Mutating a nanobody against a halobacterial ArsR family transcriptional regulator

The target, an ArsR family transcriptional regulator from Halobacteria: MSDDRLYRALASTRRRRLLWLLLEEGRYPVEEAVSVLLGWDVSSAGGMKTPEDRRRLVIELVHVHLPLLEEAGIVSYDRKGGFVELEPLDPPVEALIRQTVGSDPSTL

The starting nanobody, numbered sequentially rather than by an antibody scheme: EVQLVESGGGLVQTGDSLRLSCAASGSDFGGLVMAWFRQAPGKQRELVARVHDEGIIDYADFAKVRFTISRDTAKQTVYLQMSSLRPEDTAVYYCAVFDDDDSYWGQGTQVTVSS

Predicted structure:
């Protein structure tokens, strides 16, 4: 995995928050991840999220974020099952991700 | 604010080719991913193709052989060349631009393919 792909993967608040979830759980249903990410957006933005906001986040996760993380070798995305799973990571890569995402996803 | 304007849609016959263009205007967006989506009546919007700023291209299975996406970064424009069009390609085609945490969408351009 190139350093450029890794840094690109970590350049998004949504991708960092998703990785925070996966560092704890390993494997996560995409629909539940969407709900958690929407909840963090409300905390940060201070507004109610609509069904349209949810639909847009699903499109972004499925077509942008998850493919970028897959291309970086960080996750595998089971499109039919609706799950995302953290790949086994080399320890230096995992350490960088943990350092970057920190312990409080609301501040990312 | 970023605005996306699609053009090039229209009514064509089965077997025809068509080139869609999408010009992005506005300042200060990164354009990490530029993509084409389509939505047929009564169906969910689906990816046609996307191109990353590093040049990596991904196609939906139905598009891999017949469609070609390209981008001109200097003009902030993305193109979709569609060949061997079929009636099932009839849809509104949407341009989308994604940055790390933002997305922008055009209003869509209609493509209708008659028998």
């Amino acid at each position: 995995m190139s350093d450029d792909r890794l840094y690109r993967a970590l350049a998004s608040t949504r991708r960092r928050r998703l990785l925070w979830l996966l560092l704890e759980e390993g494997r996560y249903p995409v629909e539940e991840a969407v709900s958690v990410l929407l909840g963090w957006d409300v905390s940060s933005a201070g507004g109610m999220k609509t069904p349209e906001d949810r639909r847009r986040l699903v499109i972004e996760l499925v077509h942008v974020h998850l493919p970028l993380l897959e291309e970086a070798g960080i996750v595998s995305y089971d499109r039919k099952g609706g799950f995302v799973e953290l790949e086994p990571l080399d320890p230096p890569v995992e350490a960088l991700i943990r350092q970057t995402v920190g312990s409080d996803p609301s501040t990312l | 604010e970023v605005q996306l304007v699609e053009s090039g849609g229209g009514l064509v016959q089965t077997g025809d080719s068509l080139r869609l263009s999408c010009a992005a205007s506005g300042s200060d967006f990164g354009g990490l991913v530029m993509a084409w989506f389509r939505q047929a009546p009564g169906k969910q919007r689906e990816l046609v193709a996307r191109v990353h700023d590093e040049g990596i291209i991904d196609y939906a299975d139905f598009a891999k052989v017949r469609f070609t996406i390209s981008r001109d970064t200097a003009k902030q424009t993305v193109y979709l060349q569609m060949s061997s069009l079929r009636p099932e390609d009839t849809a509104v085609y949407y341009c989308a631009v994604f940055d790390d945490d933002d997305s922008y969408w055009g209003q869509g351009t209609q493509v209708t393919v008659s028998s």

Every structure and binding outcome here is predicted from modeled complexes, not measured.

Step 1. In V33→T + E54→F, the original valine grazes target V64 and the glutamate has no steady contact. Probably, the pair leaves the binder binding less tightly, so the starting design remains the parent sequence. F54 rests against target R5, and binder G31 gains a backbone hydrogen bond to target R8. These gains do not explain the decline.

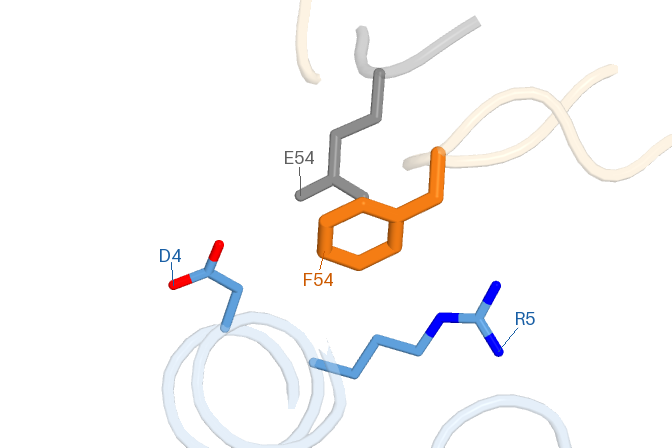
E54→F near target D4 and R5, with the old side chain gray, the new one orange and target residues blue. Each close-up shows one of several predicted models, with close polar atoms joined by dashes; the text counts only contacts that most of the models share.

Step 2. V33→M + D100→L + D101→L replaces that valine and two CDR3 aspartates. D100 forms a salt bridge with target R15, while D101 hydrogen-bonds to target S12 and the backbone of T13 and R14. The variant's predicted engagement fades sharply, and no reliable pose emerges. Leucine cannot supply those polar side-chain interactions, a plausible cause, though M33 may contribute.

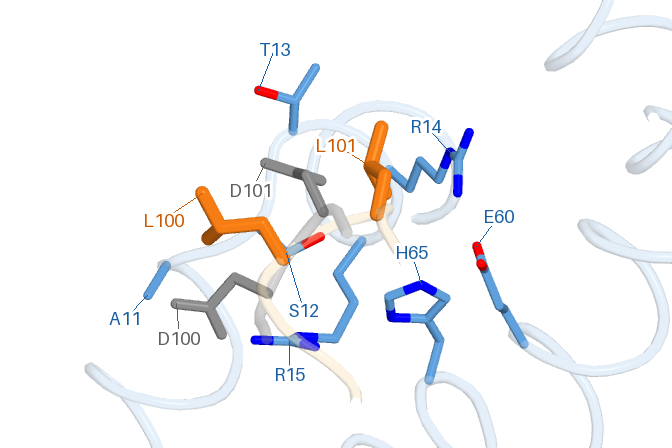
D100→L + D101→L, laid onto the parent's pose, with target A11 through R15, E60 and H65.

Step 3. V33→T + I56→S alters light contacts, the valine's with target V64 and the isoleucine's with target R5 and E71. Swapped into the parent sequence, the pair greatly impairs predicted binding. The binder cannot be placed with confidence, and such marginal contacts offer little explanation.

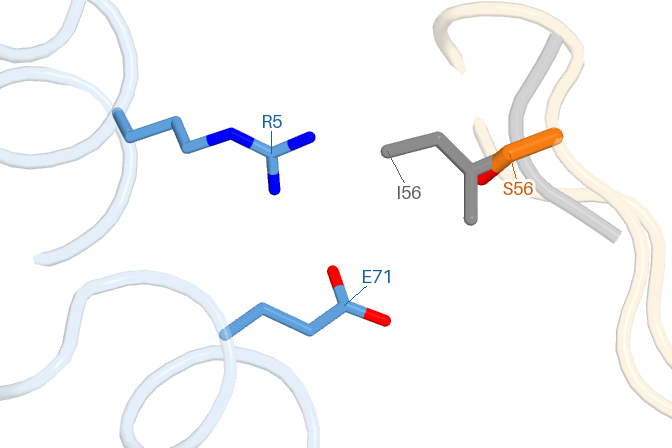
I56→S beside target R5 and E71.

Step 4. D53→A + I56→S changes the same isoleucine and a CDR2 aspartate that pairs with target R8. The binder ends up binding worse in the prediction. Neither new residue holds a steady contact, and binder E54 now lies near the like-charged target E71. That repulsion and the lost salt bridge may outweigh new backbone hydrogen bonds from CDR3.

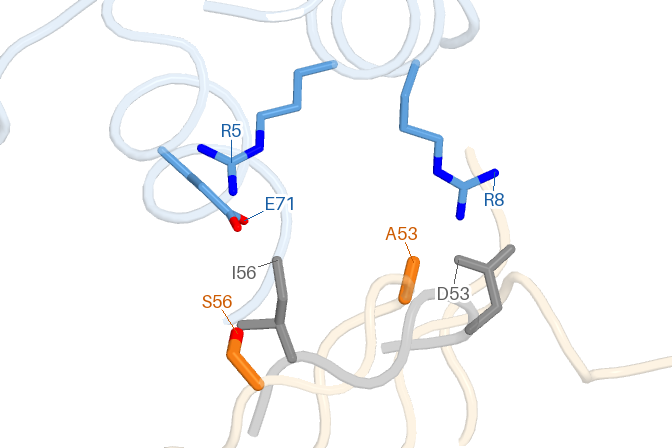
D53→A + I56→S with target R5, R8 and E71.

Step 5. In M34→T + H52→S + E54→F, only the histidine starts with a steady contact, against target L68. The modeled combination appears to enhance binding and becomes the parent sequence. S52 hydrogen-bonds to target E71, F54 lies across target R5, L68 and E71, and T34 has no steady partner. An aromatic ring plausibly suits this patch better than an acid does. Yet F54 also features in the decline at step 1, so its companions seem to matter.

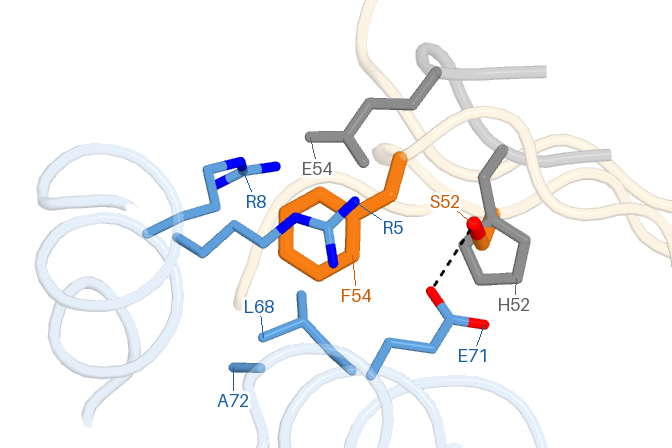
H52→S + E54→F, with the old binder laid onto the new pose, among target R5, R8, L68, E71 and A72.

Step 6. G31→A + S52→D + D101→Y affects a glycine brushing target R8, the serine bonded to target E71, and the aspartate holding target S12 through R14. Probably, the binder is left binding far less tightly. No dependable pose is found. D52 could repel target E71, and tyrosine may be too bulky to replace the aspartate.

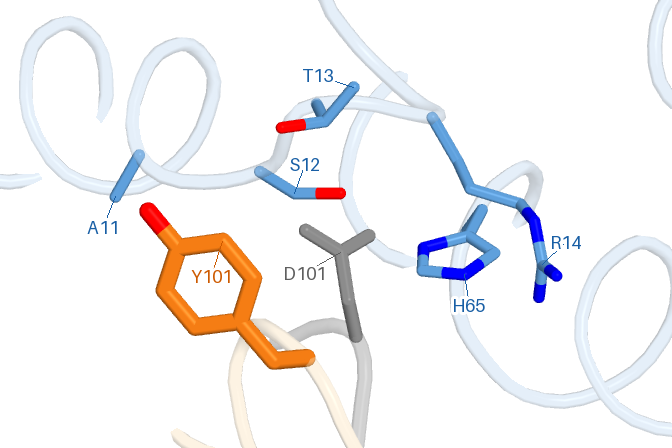
D101→Y, laid onto the parent's pose, near target A11 through R14 and H65.

Step 7. R50→V + D101→Y replaces that aspartate again, along with an arginine that touches target H63 and P67 and hydrogen-bonds to the H63 backbone. Predicted engagement falls steeply, leaving the pose unresolved. Removing hydrogen bonds from two separate patches may be responsible, but neither mutation is tested alone.

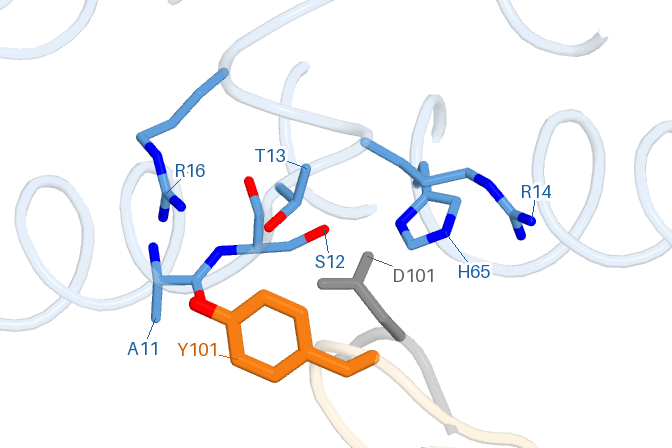
D101→Y, laid onto the parent's pose, with target A11 through R14, R16 and H65.

Step 8. In I56→S + F98→M, the isoleucine leans on target E71 and the phenylalanine on target E60 and V64. Swapped into the parent sequence, the pair boosts predicted binding and is kept. S56 hydrogen-bonds to target E71, M98 meets target H63 and V64, and binder D100 gains contact with target H65. A hydroxyl probably suits the glutamate better than a hydrocarbon does. S56 shows no such bond in steps 3 and 4, so it may need the remodeled CDR2.

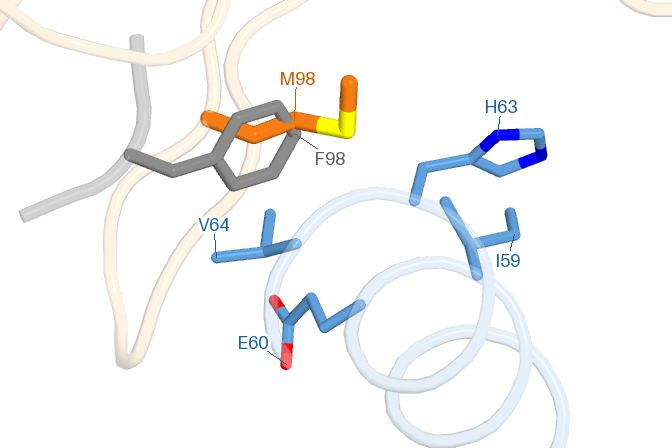
F98→M among target I59, E60, H63 and V64.

Step 9. D99→E + D101→N involves only faint contacts in this parent's model: D99 with target V64, and D101 with target R14, R56 and E60. The binder is predicted to end up binding far worse, with no trustworthy pose. Those contacts do not account for the loss, although the charge of D101 may matter near the target's arginines.

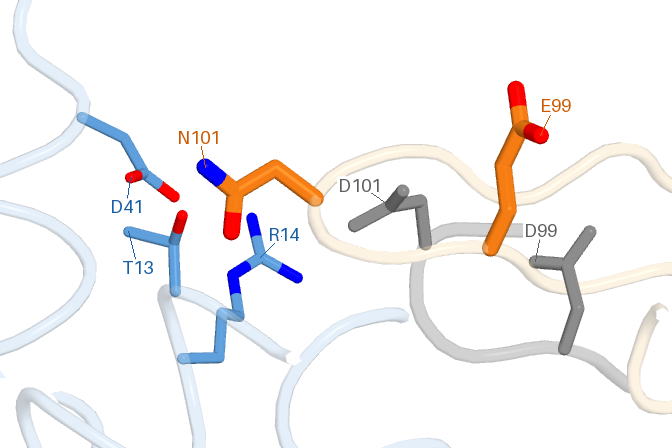
D99→E + D101→N with target T13, R14 and D41.

Step 10. V33→Y + D102→E enlarges a valine resting on target V64 and an aspartate salt-bridged to target R56. As modeled, the pair appears to impair binding. Y33 reaches target H63 and V64 and bonds to the H63 backbone, but E102 loses the salt bridge, and binder R50 and M98 stop packing against target H63. The tyrosine may simply displace its neighbors' contacts.

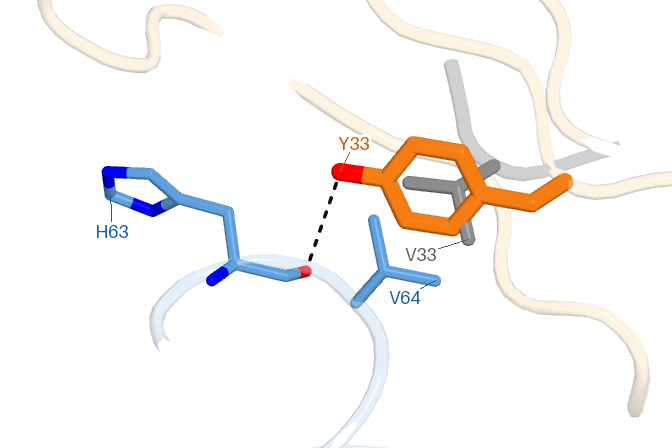
V33→Y beside target H63 and V64.

Step 11. In D53→A + M98→F, the aspartate pairs with target R8 and touches L68, while the methionine contacts target H63 and V64. Probably, the pair leaves the binder binding more tightly, and it becomes the parent sequence. A53 stays against target L68, and F98 returns to target E60 and V64. Target R8 now engages binder D100 and the G31 backbone. That compensation may explain why alanine is acceptable here, unlike in step 4. The return to phenylalanine also hints that S56 drives the gain in step 8.

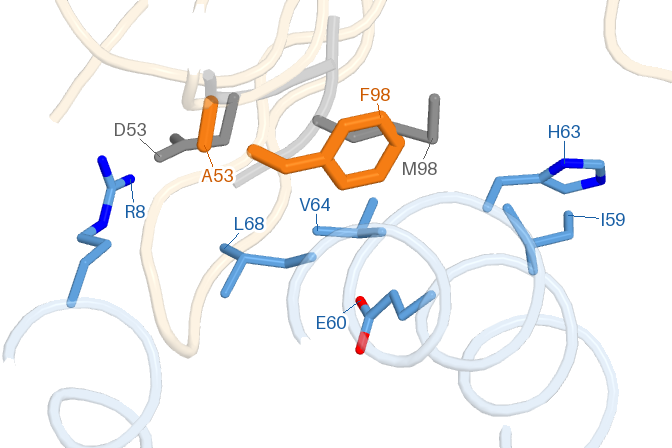
D53→A + M98→F with target R8, I59, E60, H63, V64 and L68.

Step 12. R50→K + F54→V changes the arginine at target H63 and P67 and the ring covering target R5, R8, L68 and E71. The variant's engagement is expected to fade. K50 keeps the hydrogen bond to the target H63 backbone but leaves P67, and V54 only skims target R8 and E71. Binder S52 and A53 lose their contacts too, suggesting that the ring helps seat CDR2.

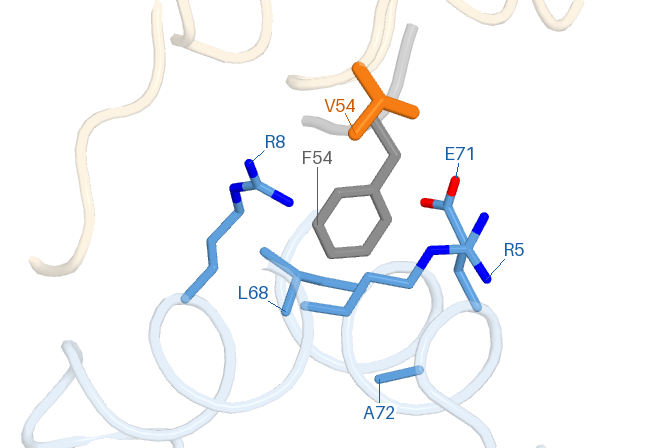
F54→V facing target R5, R8, L68, E71 and A72.

Step 13. F54→L + D101→G replaces that same ring and the aspartate bonded to target S12 through R14. Introduced into the parent sequence, the pair severely impairs computed binding, and no convincing pose results. Glycine has no side chain to accept hydrogen bonds and leucine offers less flat surface, so either could contribute.

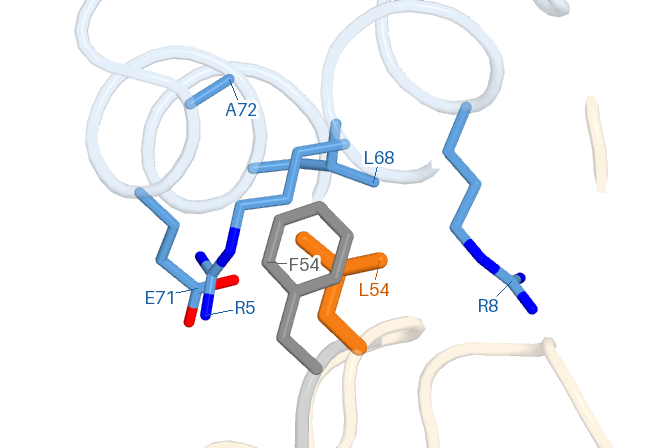
F54→L with target R5, R8, L68, E71 and A72.

Step 14. In R50→W + D100→G, the arginine contacts target H63 and P67, while the aspartate bridges target R8 and R15 and sits against A11 and S12. The binder ends up with far worse predicted binding. W50 preserves both of those arginine contacts, whereas G100 only grazes the target. The lost salt bridges are therefore the likelier cause, though binder A53 and W105 also lose their packing.

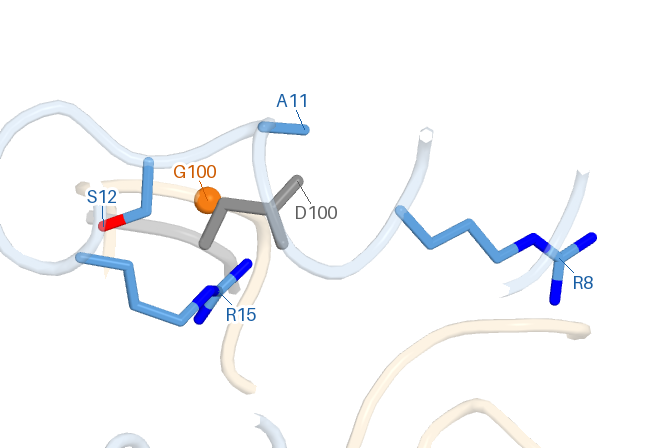
D100→G near target R8, A11, S12 and R15.

Step 15. R50→T + F54→E + S103→N changes the same arginine, the ring over target L68 and E71, and a serine hydrogen-bonded to target E60. The modeled trio appears to impair binding greatly, and its placement is uncertain. E54 would return a negative charge to the vicinity of target E71, and T50 is probably too short to reach target H63.

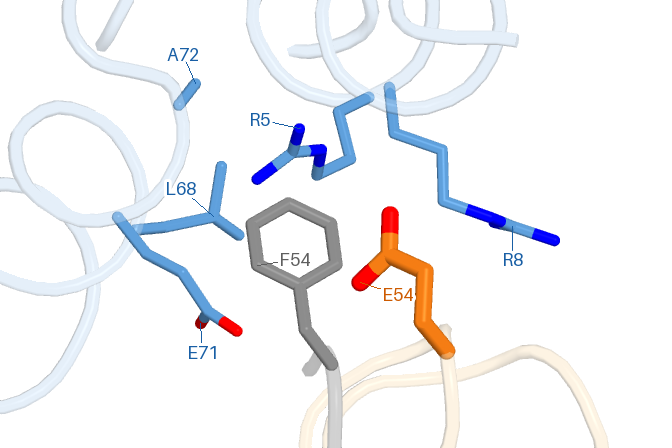
F54→E among target R5, R8, L68, E71 and A72.

Step 16. F29→I + G31→D alters CDR1, where the phenylalanine has no steady contact and the glycine's backbone bonds to target R8. Probably, the binder binds about as tightly as before, and the parent sequence stays. I29 also lacks a steady contact, and D31 keeps the bond, presumably because it requires no particular side chain.

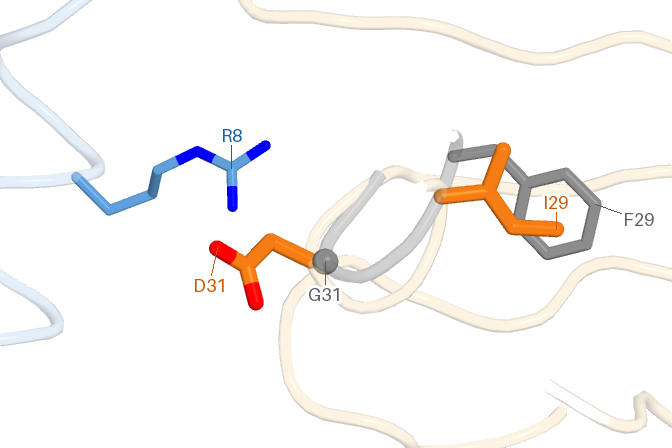
F29→I + G31→D with target R8.

Step 17. R50→T + D100→Q replaces the arginine at target H63 and P67 and the aspartate paired with target R8 and R15. Predicted engagement weakens. T50 makes no lasting contact, while Q100 touches target A11 and hydrogen-bonds to target R15. A neutral amide seems only a partial substitute for a carboxylate, though the arginine's loss may count too.

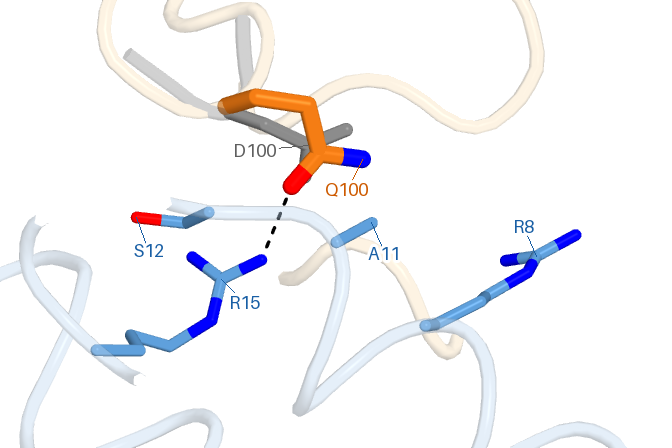
D100→Q beside target R8, A11, S12 and R15.

The best design comes from step 11, carries M34→T + H52→S + D53→A + E54→F + I56→S, and has a confidently modeled interface. It is predicted to bind far better than the start: EVQLVESGGGLVQTGDSLRLSCAASGSDFGGLVTAWFRQAPGKQRELVARVSAFGSIDYADFAKVRFTISRDTAKQTVYLQMSSLRPEDTAVYYCAVFDDDDSYWGQGTQVTVSS

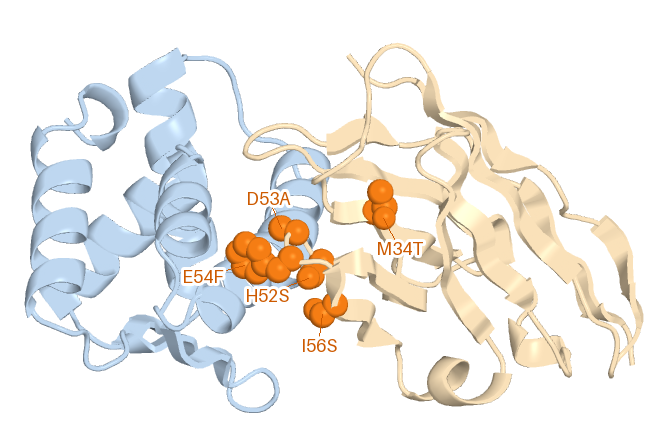
The final complex, with the target pale blue, the binder pale orange and side chains that differ from the start as orange spheres.

The predictions favor an acidic CDR3, with D100 pairing with target R8 and R15 and D101 hydrogen-bonding along target S12 through R14. In CDR2, they favor aromatic F54 and small A53 over target L68, hydroxyls at 52 and 56 for target E71, and a long R50 reaching target H63 and P67. Binder V33 and F98 cover target V64, while the unvaried framework residues F37, R45, L47 and W105 cover the patch at target I59 and H63.

The predictions disfavor replacing binder D100, D101 or R50, shrinking F54, or placing acids beside target E71. Because every step combines mutations, these preferences are inferences, and the CDR2 residues are best carried together.